# A Minibinder for a Paenibacillus DUF6933 Protein

The target, a DUF6933 domain-containing protein from Paenibacillus, possibly one domain of it: MITIALTKKLFELSALVEEQDDAEDELYKWHANVFRMSNKNNVIFMNNQTRYSFILFGVKKLHFRNINQLFVNSLIENLQADNIPDSKITEYVSQSNEIKFTKTSNRSVLGSMTDMVKMTGILVLHYPTQTMNSIVLNQKNNHSPLVKLNSYPEQLMKEALGLQ

The starting minibinder, 72 residues long: MTKYERDVEHNKRVAARFKAGREASGLSAREYLALLPEADRDAVIDHAFLAYVLGDGDPDDIDKLIVLGLAP

Folding the sequences together gives this model.
Amino acid sequence: MITIALTKKLFELSALVEEQDDAEDELYKWHANVFRMSNKNNVIFMNNQTRYSFILFGVKKLHFRNINQLFVNSLIENLQADNIPDSKITEYVSQSNEIKFTKTSNRSVLGSMTDMVKMTGILVLHYPTQTMNSIVLNQKNNHSPLVKLNSYPEQLMKEALGLQ
Amino acid sequence: MTKYERDVEHNKRVAARFKAGREASGLSAREYLALLPEADRDAVIDHAFLAYVLGDGDPDDIDKLIVLGLAP
């Protein structure tokens, strides 16, 4: 089972049903928030344990009808781009058979998401838009330093999945 | 030293050269960053971002860019 903690604003935008968070393993817990950029709504997802993150750009209300599949597909694509073996990806995402949406429960993860949204804005500002796609942007975010981790989110995610 | 630790020290040195070069150029941080090779630009941005998240950021031009990061 994977849980995704949504901000109040994201619950209101998505009309998703809030459920109780029974999950104990922080590696299978995520947070998500909505932010405005380029006159569009965008959604950031961040792992509670590793701070591994990825962004869905230009999300509209109708996309939330398929948010489970959008989350899983984007997660797989980003992990593959970071050269994580398909066997490890399949093992992790096998827990996505059930996805629950819960209240936010971790101010540290929320703070990290806010910081990463600022990093995203900096990257969009300083790199040509015609060469910056969502995967490249997510890769740069996951190679960004974060406080208290003394490592990159990508490296922490690899270690959590049983890689070097 | 880990790769992360080497990168942190490298980025600090690149950011110091960037600050000095920018002051000499008279350009804004955005303008001078655009002139850098991508690797040096990455290093400057990563240094500024780390300083910001640690709460000990230099209130120099990079901190202003981070604060305004959602606005062009």

The site combines a helical surface, which includes target residues D115, K118, M119, I122 and H126, with Y127, K140, H143 and a loop running from S144 to Y152. Binder helix 3 lies across it, helix 1 meets the loop, and helices 2 and 4 approach H126. Throughout, residues numbered above 100 belong to the target and the rest to the binder.

All structures and binding effects here are computed predictions, not measurements.

## The loop and the central helix

The first variant pairs Y4->F with V53->P and is expected to be a much stronger binder than the start. In helix 1, F4 keeps the tyrosine's contacts with target P145, N150, S151 and Y152, suggesting that the ring suffices without a hydroxyl. In helix 3, position 53 lets go of V147, which L50 picks up. Neither replacement can be credited alone, and both enter the running best.

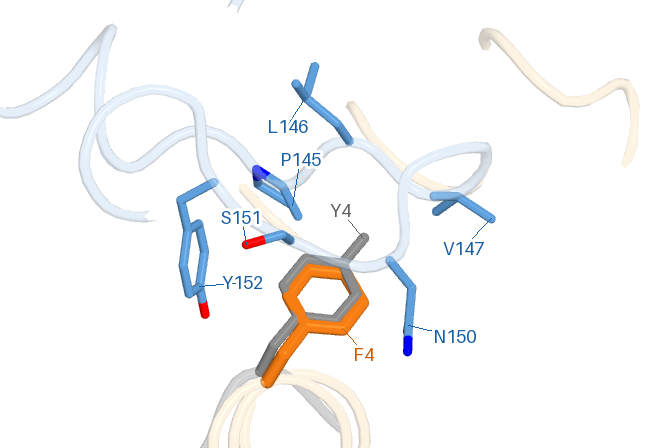
Y4->F beside target P145, N150, S151 and Y152, with the old side chain gray, the new one orange and target residues blue. Throughout, dashed lines are the polar contacts of just the one model drawn; the text counts only contacts that most of the models share.

F49->M gives a poorer predicted binder. In the middle of helix 3, the phenylalanine spans target D115, M119 and I122, while methionine reaches only the latter two. A broad, rigid ring probably covers this surface better than a flexible chain.

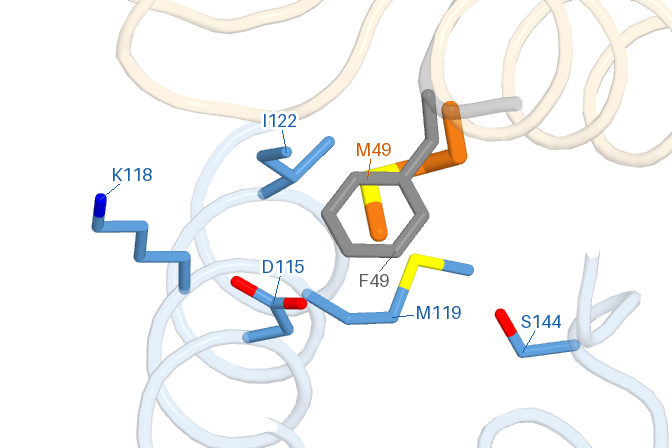
F49->M with target D115, K118, M119 and I122.

With E38->D and R41->E, the variant is expected to be a much weaker binder. In the running best, both residues lie against target Y127 at the start of helix 3. E38 also forms a salt bridge with K140, and R41 donates a hydrogen bond to the H126 backbone. Aspartate has less reach and glutamate cannot donate that bond, but the variant has no reliable placement in which to check either explanation.

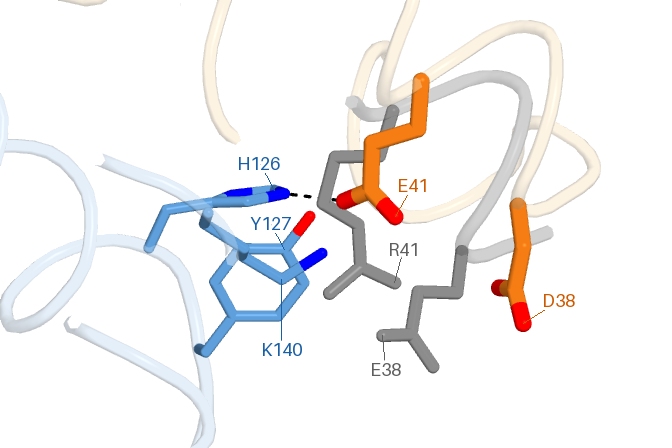
E38->D and R41->E with target H126, Y127 and K140.

D46->Q yields a better predicted binder and is carried forward. This helix 3 position still rests on target P145 and now adds a hydrogen bond to the H143 backbone. Glutamine is longer than aspartate and its amide can donate hydrogen bonds, which plausibly explains the gain.

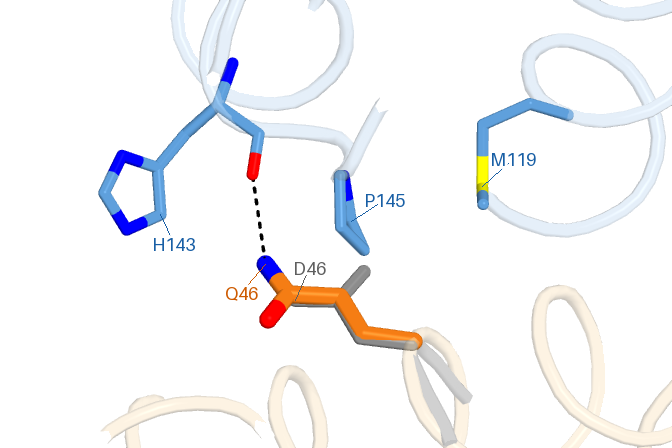
D46->Q with target M119, H143 and P145.

## The flanking helices

The helix 2 replacement Y32->F is expected to make a weaker binder. Neither ring has a lasting contact with the target, so the interface does not explain the loss.

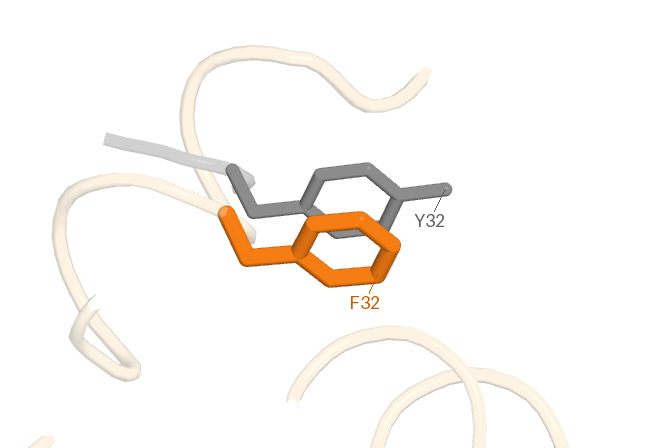
Y32->F, with no target residue near enough to draw.

Combining Y32->F with I62->E, in helix 4, produces a much poorer predicted binder. Neither position holds the target, yet the binder shifts and Q46 loses its bond to H143. The drop exceeds that of Y32->F alone, suggesting that E62 adds an indirect cost in this setting.

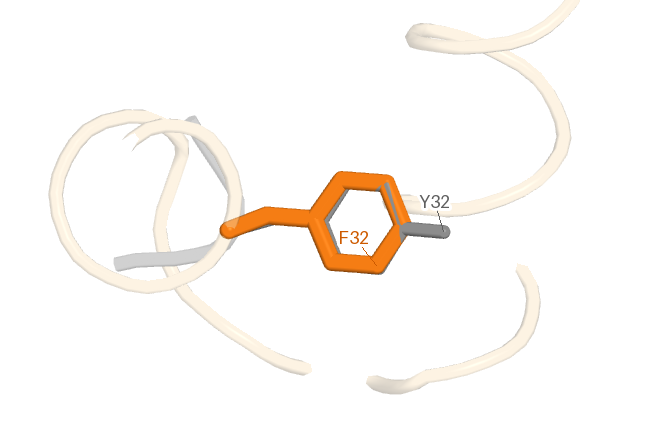
Y32->F, with the old binder laid onto the new pose and no target residue nearby.

A variant carrying V67->L is expected to be a weaker binder. This helix 4 residue bonds to target H126 through its backbone, and leucine preserves that bond. Elsewhere, E38 loses a backbone hydrogen bond to Y127 and D42 packs less against K140, so the larger side chain may disturb the neighboring fit.

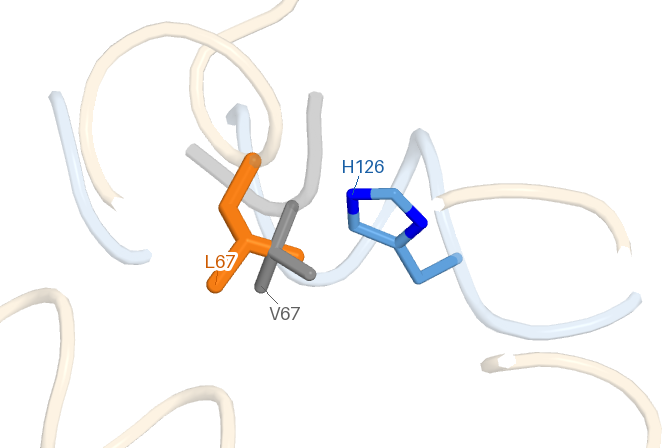
V67->L beside target H126.

V67->P is a poorer predicted binder than the running best. The bond to target H126 disappears, the binder shifts, and Q46 releases H143. Proline restricts the backbone and lacks an amide hydrogen, both potential drawbacks where the main chain makes the contact.

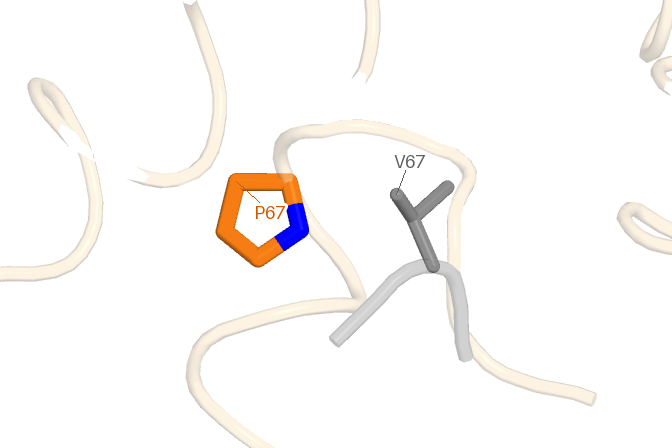
V67->P, with the old binder laid onto the new pose and no target residue nearby.

## Along helix 3 and its neighbors

Together, K3->E, Y32->F and P53->I are expected to give a weaker binder. I53 reaches target D115 and L146, where proline made no stable contact, while L50 loses V147. Positions 3 and 32 stay clear of the target. Y32->F is unfavorable alone and could mask a benefit from the others.

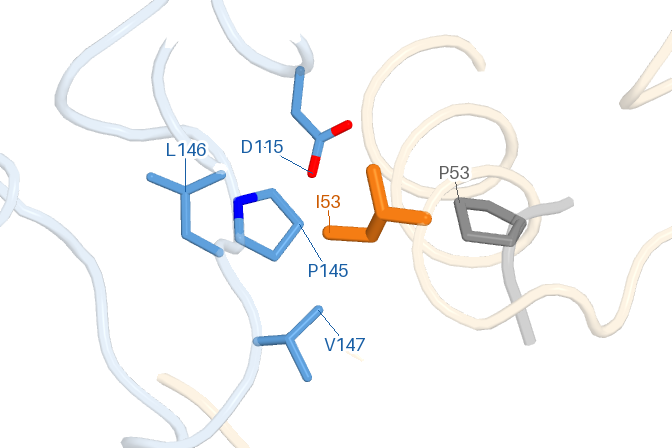
P53->I with target D115, P145, L146 and V147.

The combination of Q46->L, A48->F and V67->L makes a much poorer predicted binder. L46 lies against target S144 and P145, but its hydrocarbon side chain cannot bond to H143. F48 adds bulk to helix 3 without engaging the target, and L67 keeps its backbone bond. The loss exceeds that of V67->L alone, implicating one or both helix 3 replacements.

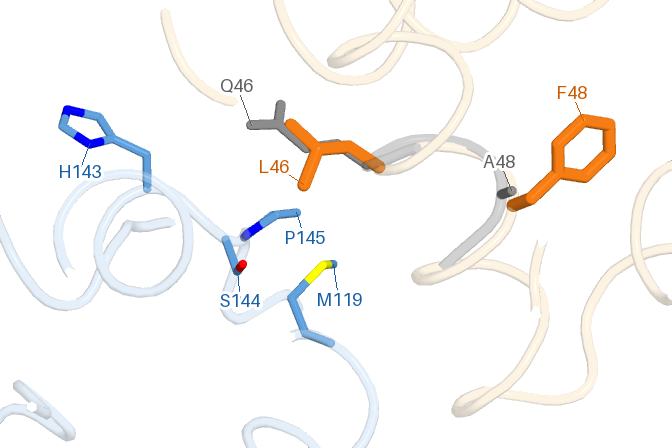
Q46->L and A48->F with target M119, H143, S144 and P145.

E38->T with F49->S is expected to be a much weaker binder. T38 gives up Y127 and the salt bridge, merely grazing target K140. S49 retains only M119 of the ring's three partners. The pair removes both a charge match and nonpolar coverage, and their separate costs are unknown.

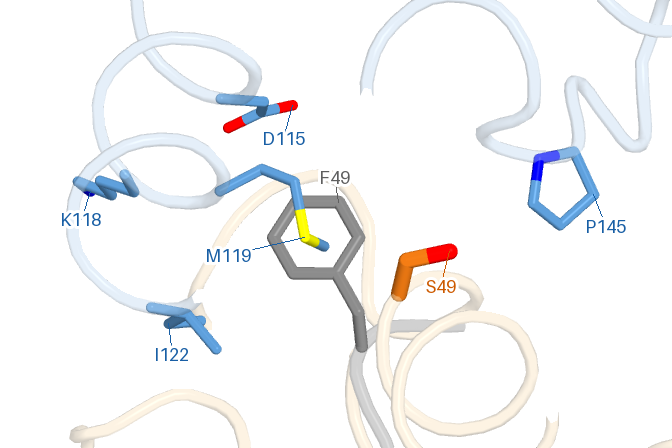
F49->S with target D115, K118, M119, I122 and P145.

V67->M results in a poorer predicted binder. Methionine loses the backbone bond to target H126, and the E38 and Q46 bonds to Y127 and H143 lapse too. Taken with leucine and proline, this suggests that compact, branched valine helps position this end of helix 4.

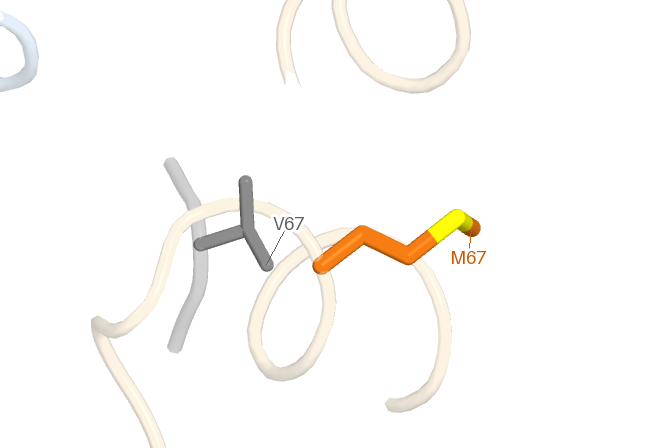
V67->M, with the old binder laid onto the new pose and no target residue nearby.

## The loop face and the periphery

After D7->T in helix 1, the variant is expected to be about as strong a binder as the running best, which stays unchanged. Threonine loses the hydrogen bond to target Y152 and only brushes that residue and P145. New contacts, V8 with P145 and I45 with L123, may compensate.

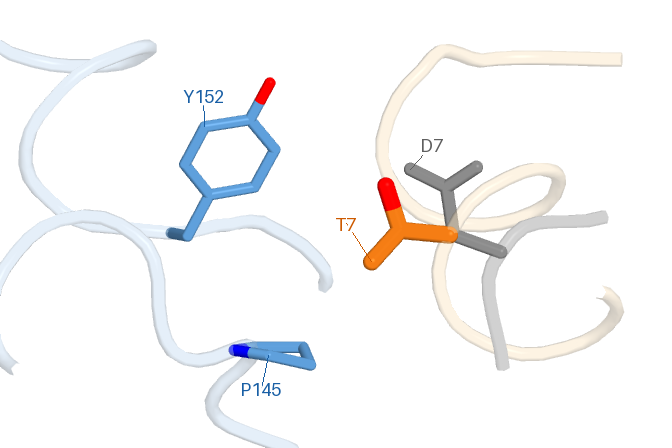
D7->T with target P145 and Y152.

K3->E, E23->K and P53->I together make a better predicted binder, and all three join the running best. I53 meets target D115 and V147, Y52 leans on K118, and the L68 backbone bonds to K118. In helix 1, E3 skims H143 and K23 has no partner on the target. Isoleucine offers nonpolar reach and suits a helix better than proline, but its share is not isolated. The earlier triple with E3 and I53 differs only at positions 23 and 32, so those account for the reversal.

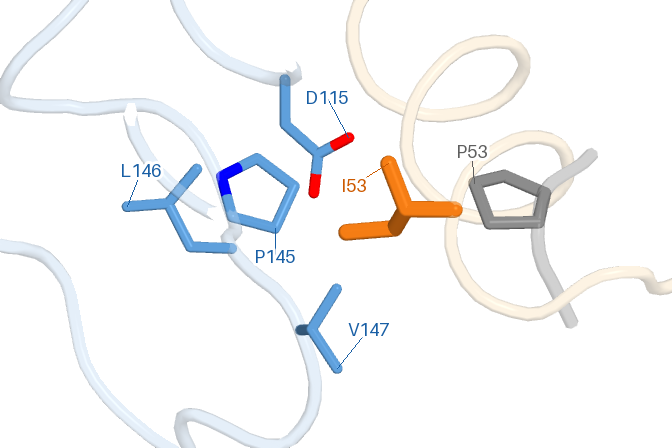
P53->I, in the variant with K23, beside target D115, P145, L146 and V147.

The variant with F4->N and L50->R is expected to be a much weaker binder, and it has no dependable modelled position on the target. F4 and L50 both cover target P145 in the running best. A small amide and a charged chain are probably poor substitutes around that nonpolar ring.

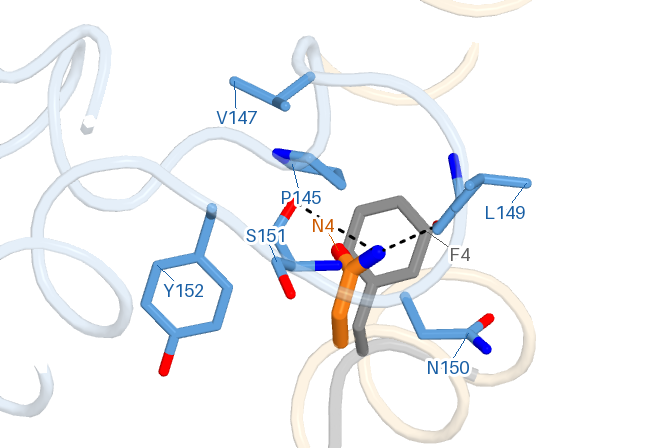
F4->N with target P145, V147, N150, S151 and Y152.

Pairing L54->N, in helix 3, with I62->E gives a better predicted binder, the new running best. Neither position has a steady target contact before or after. E38 regains its backbone bond to Y127, D42 settles against K140, and I53 adds P145. The effect appears indirect, and E62 fares differently here than it does alongside F32.

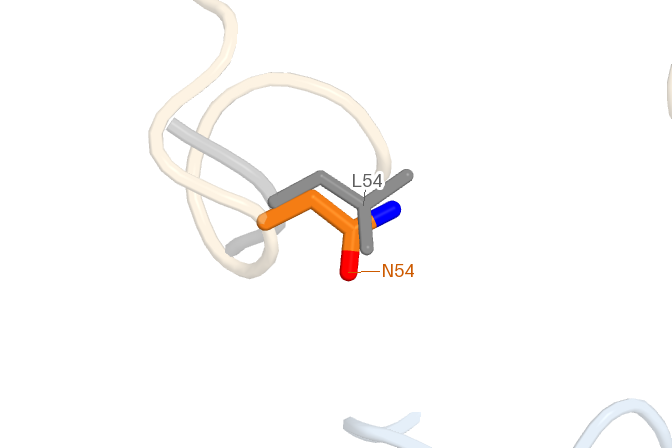
L54->N, with no target residue near enough to draw.

Q46->N, I66->E and V67->L combine into a poorer predicted binder. N46 touches target P145 but misses the H143 backbone, as might be expected of a shorter amide. In helix 4, position 66 goes from grazing L125 and H126 to grazing only L125, and L67 keeps its bond. Since V67->L is unfavorable alone, the cost of the other two is uncertain.

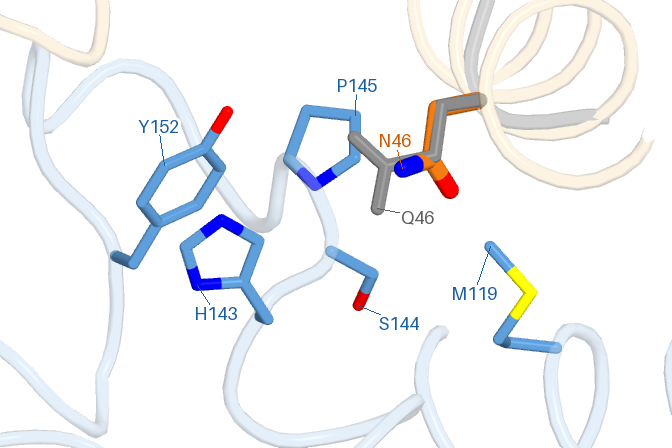
Q46->N with target M119, H143, S144, P145 and Y152.

With F4->S, I45->Y and V67->H, a much weaker binder is expected, and no trustworthy arrangement of the complex emerges. Serine removes the ring that covers the target loop. Tyrosine may crowd the place where I45, in helix 3, fits against M119, I122 and H126, while histidine displaces the valine bonded to H126. Any of these could contribute.

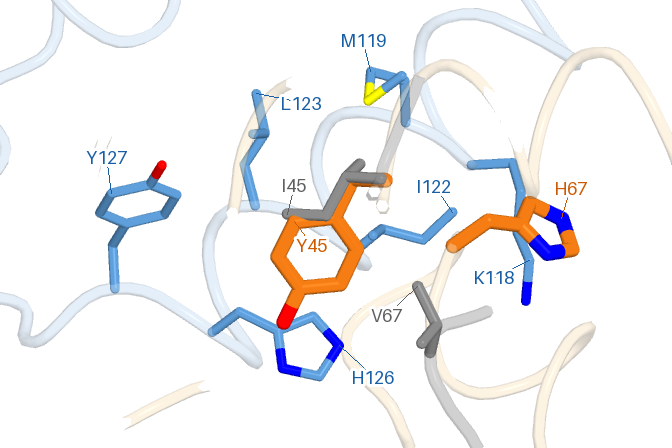
I45->Y and V67->H, laid onto the earlier design's pose, with target M119, I122, H126 and Y127.

I53->K with V67->L is a poorer predicted binder. Lysine forms a salt bridge with target D115 but abandons P145, L146 and V147, while L67 again retains its backbone bond. The new charge pair does not rescue the variant, although V67->L prevents a clean comparison of lysine with isoleucine.

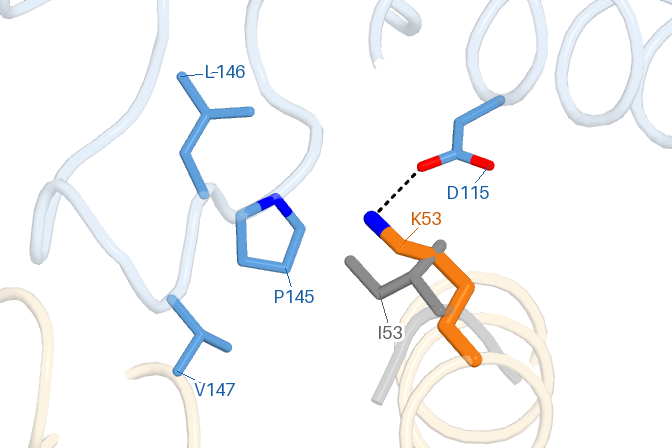
I53->K with target D115, P145, L146 and V147.

## The assembled interface

The best design overall is the variant that introduces L54->N and I62->E. It also carries K3->E, Y4->F, E23->K, D46->Q and V53->I relative to the start. It is expected to be a much stronger binder than the starting design, and its interface is modelled with confidence.

Its sequence: MTEFERDVEHNKRVAARFKAGRKASGLSAREYLALLPEADRDAVIQHAFLAYINGDGDPDDEDKLIVLGLAP

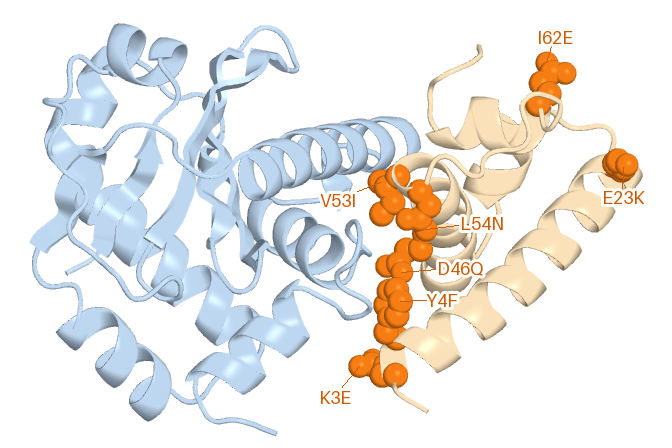
The final complex, with the target pale blue, the binder pale orange and side chains that differ from the start as orange spheres.

## What the target wants

The predictions favor nonpolar coverage of two neighboring target surfaces. Binder F4, L50 and I53 gather around the P145 loop, while I45 and the aromatic F49 cover the helix bearing M119. Polar groups with enough reach complete the interface: glutamine at 46 for the H143 backbone, acidic E38 and D42 for K140 and Y127, and R41 for the H126 backbone. Valine is preferred at 67, whereas position 7 tolerates threonine.

The predictions disfavor replacing the ring at 49, exchanging V67 for leucine, proline or methionine, and removing the Y32 hydroxyl, even though it lies outside the interface. On evidence from combined replacements only, they also argue against small polar residues at 4, a charge at 50, a bulky ring at 45, shortening E38 and reversing the charge of R41.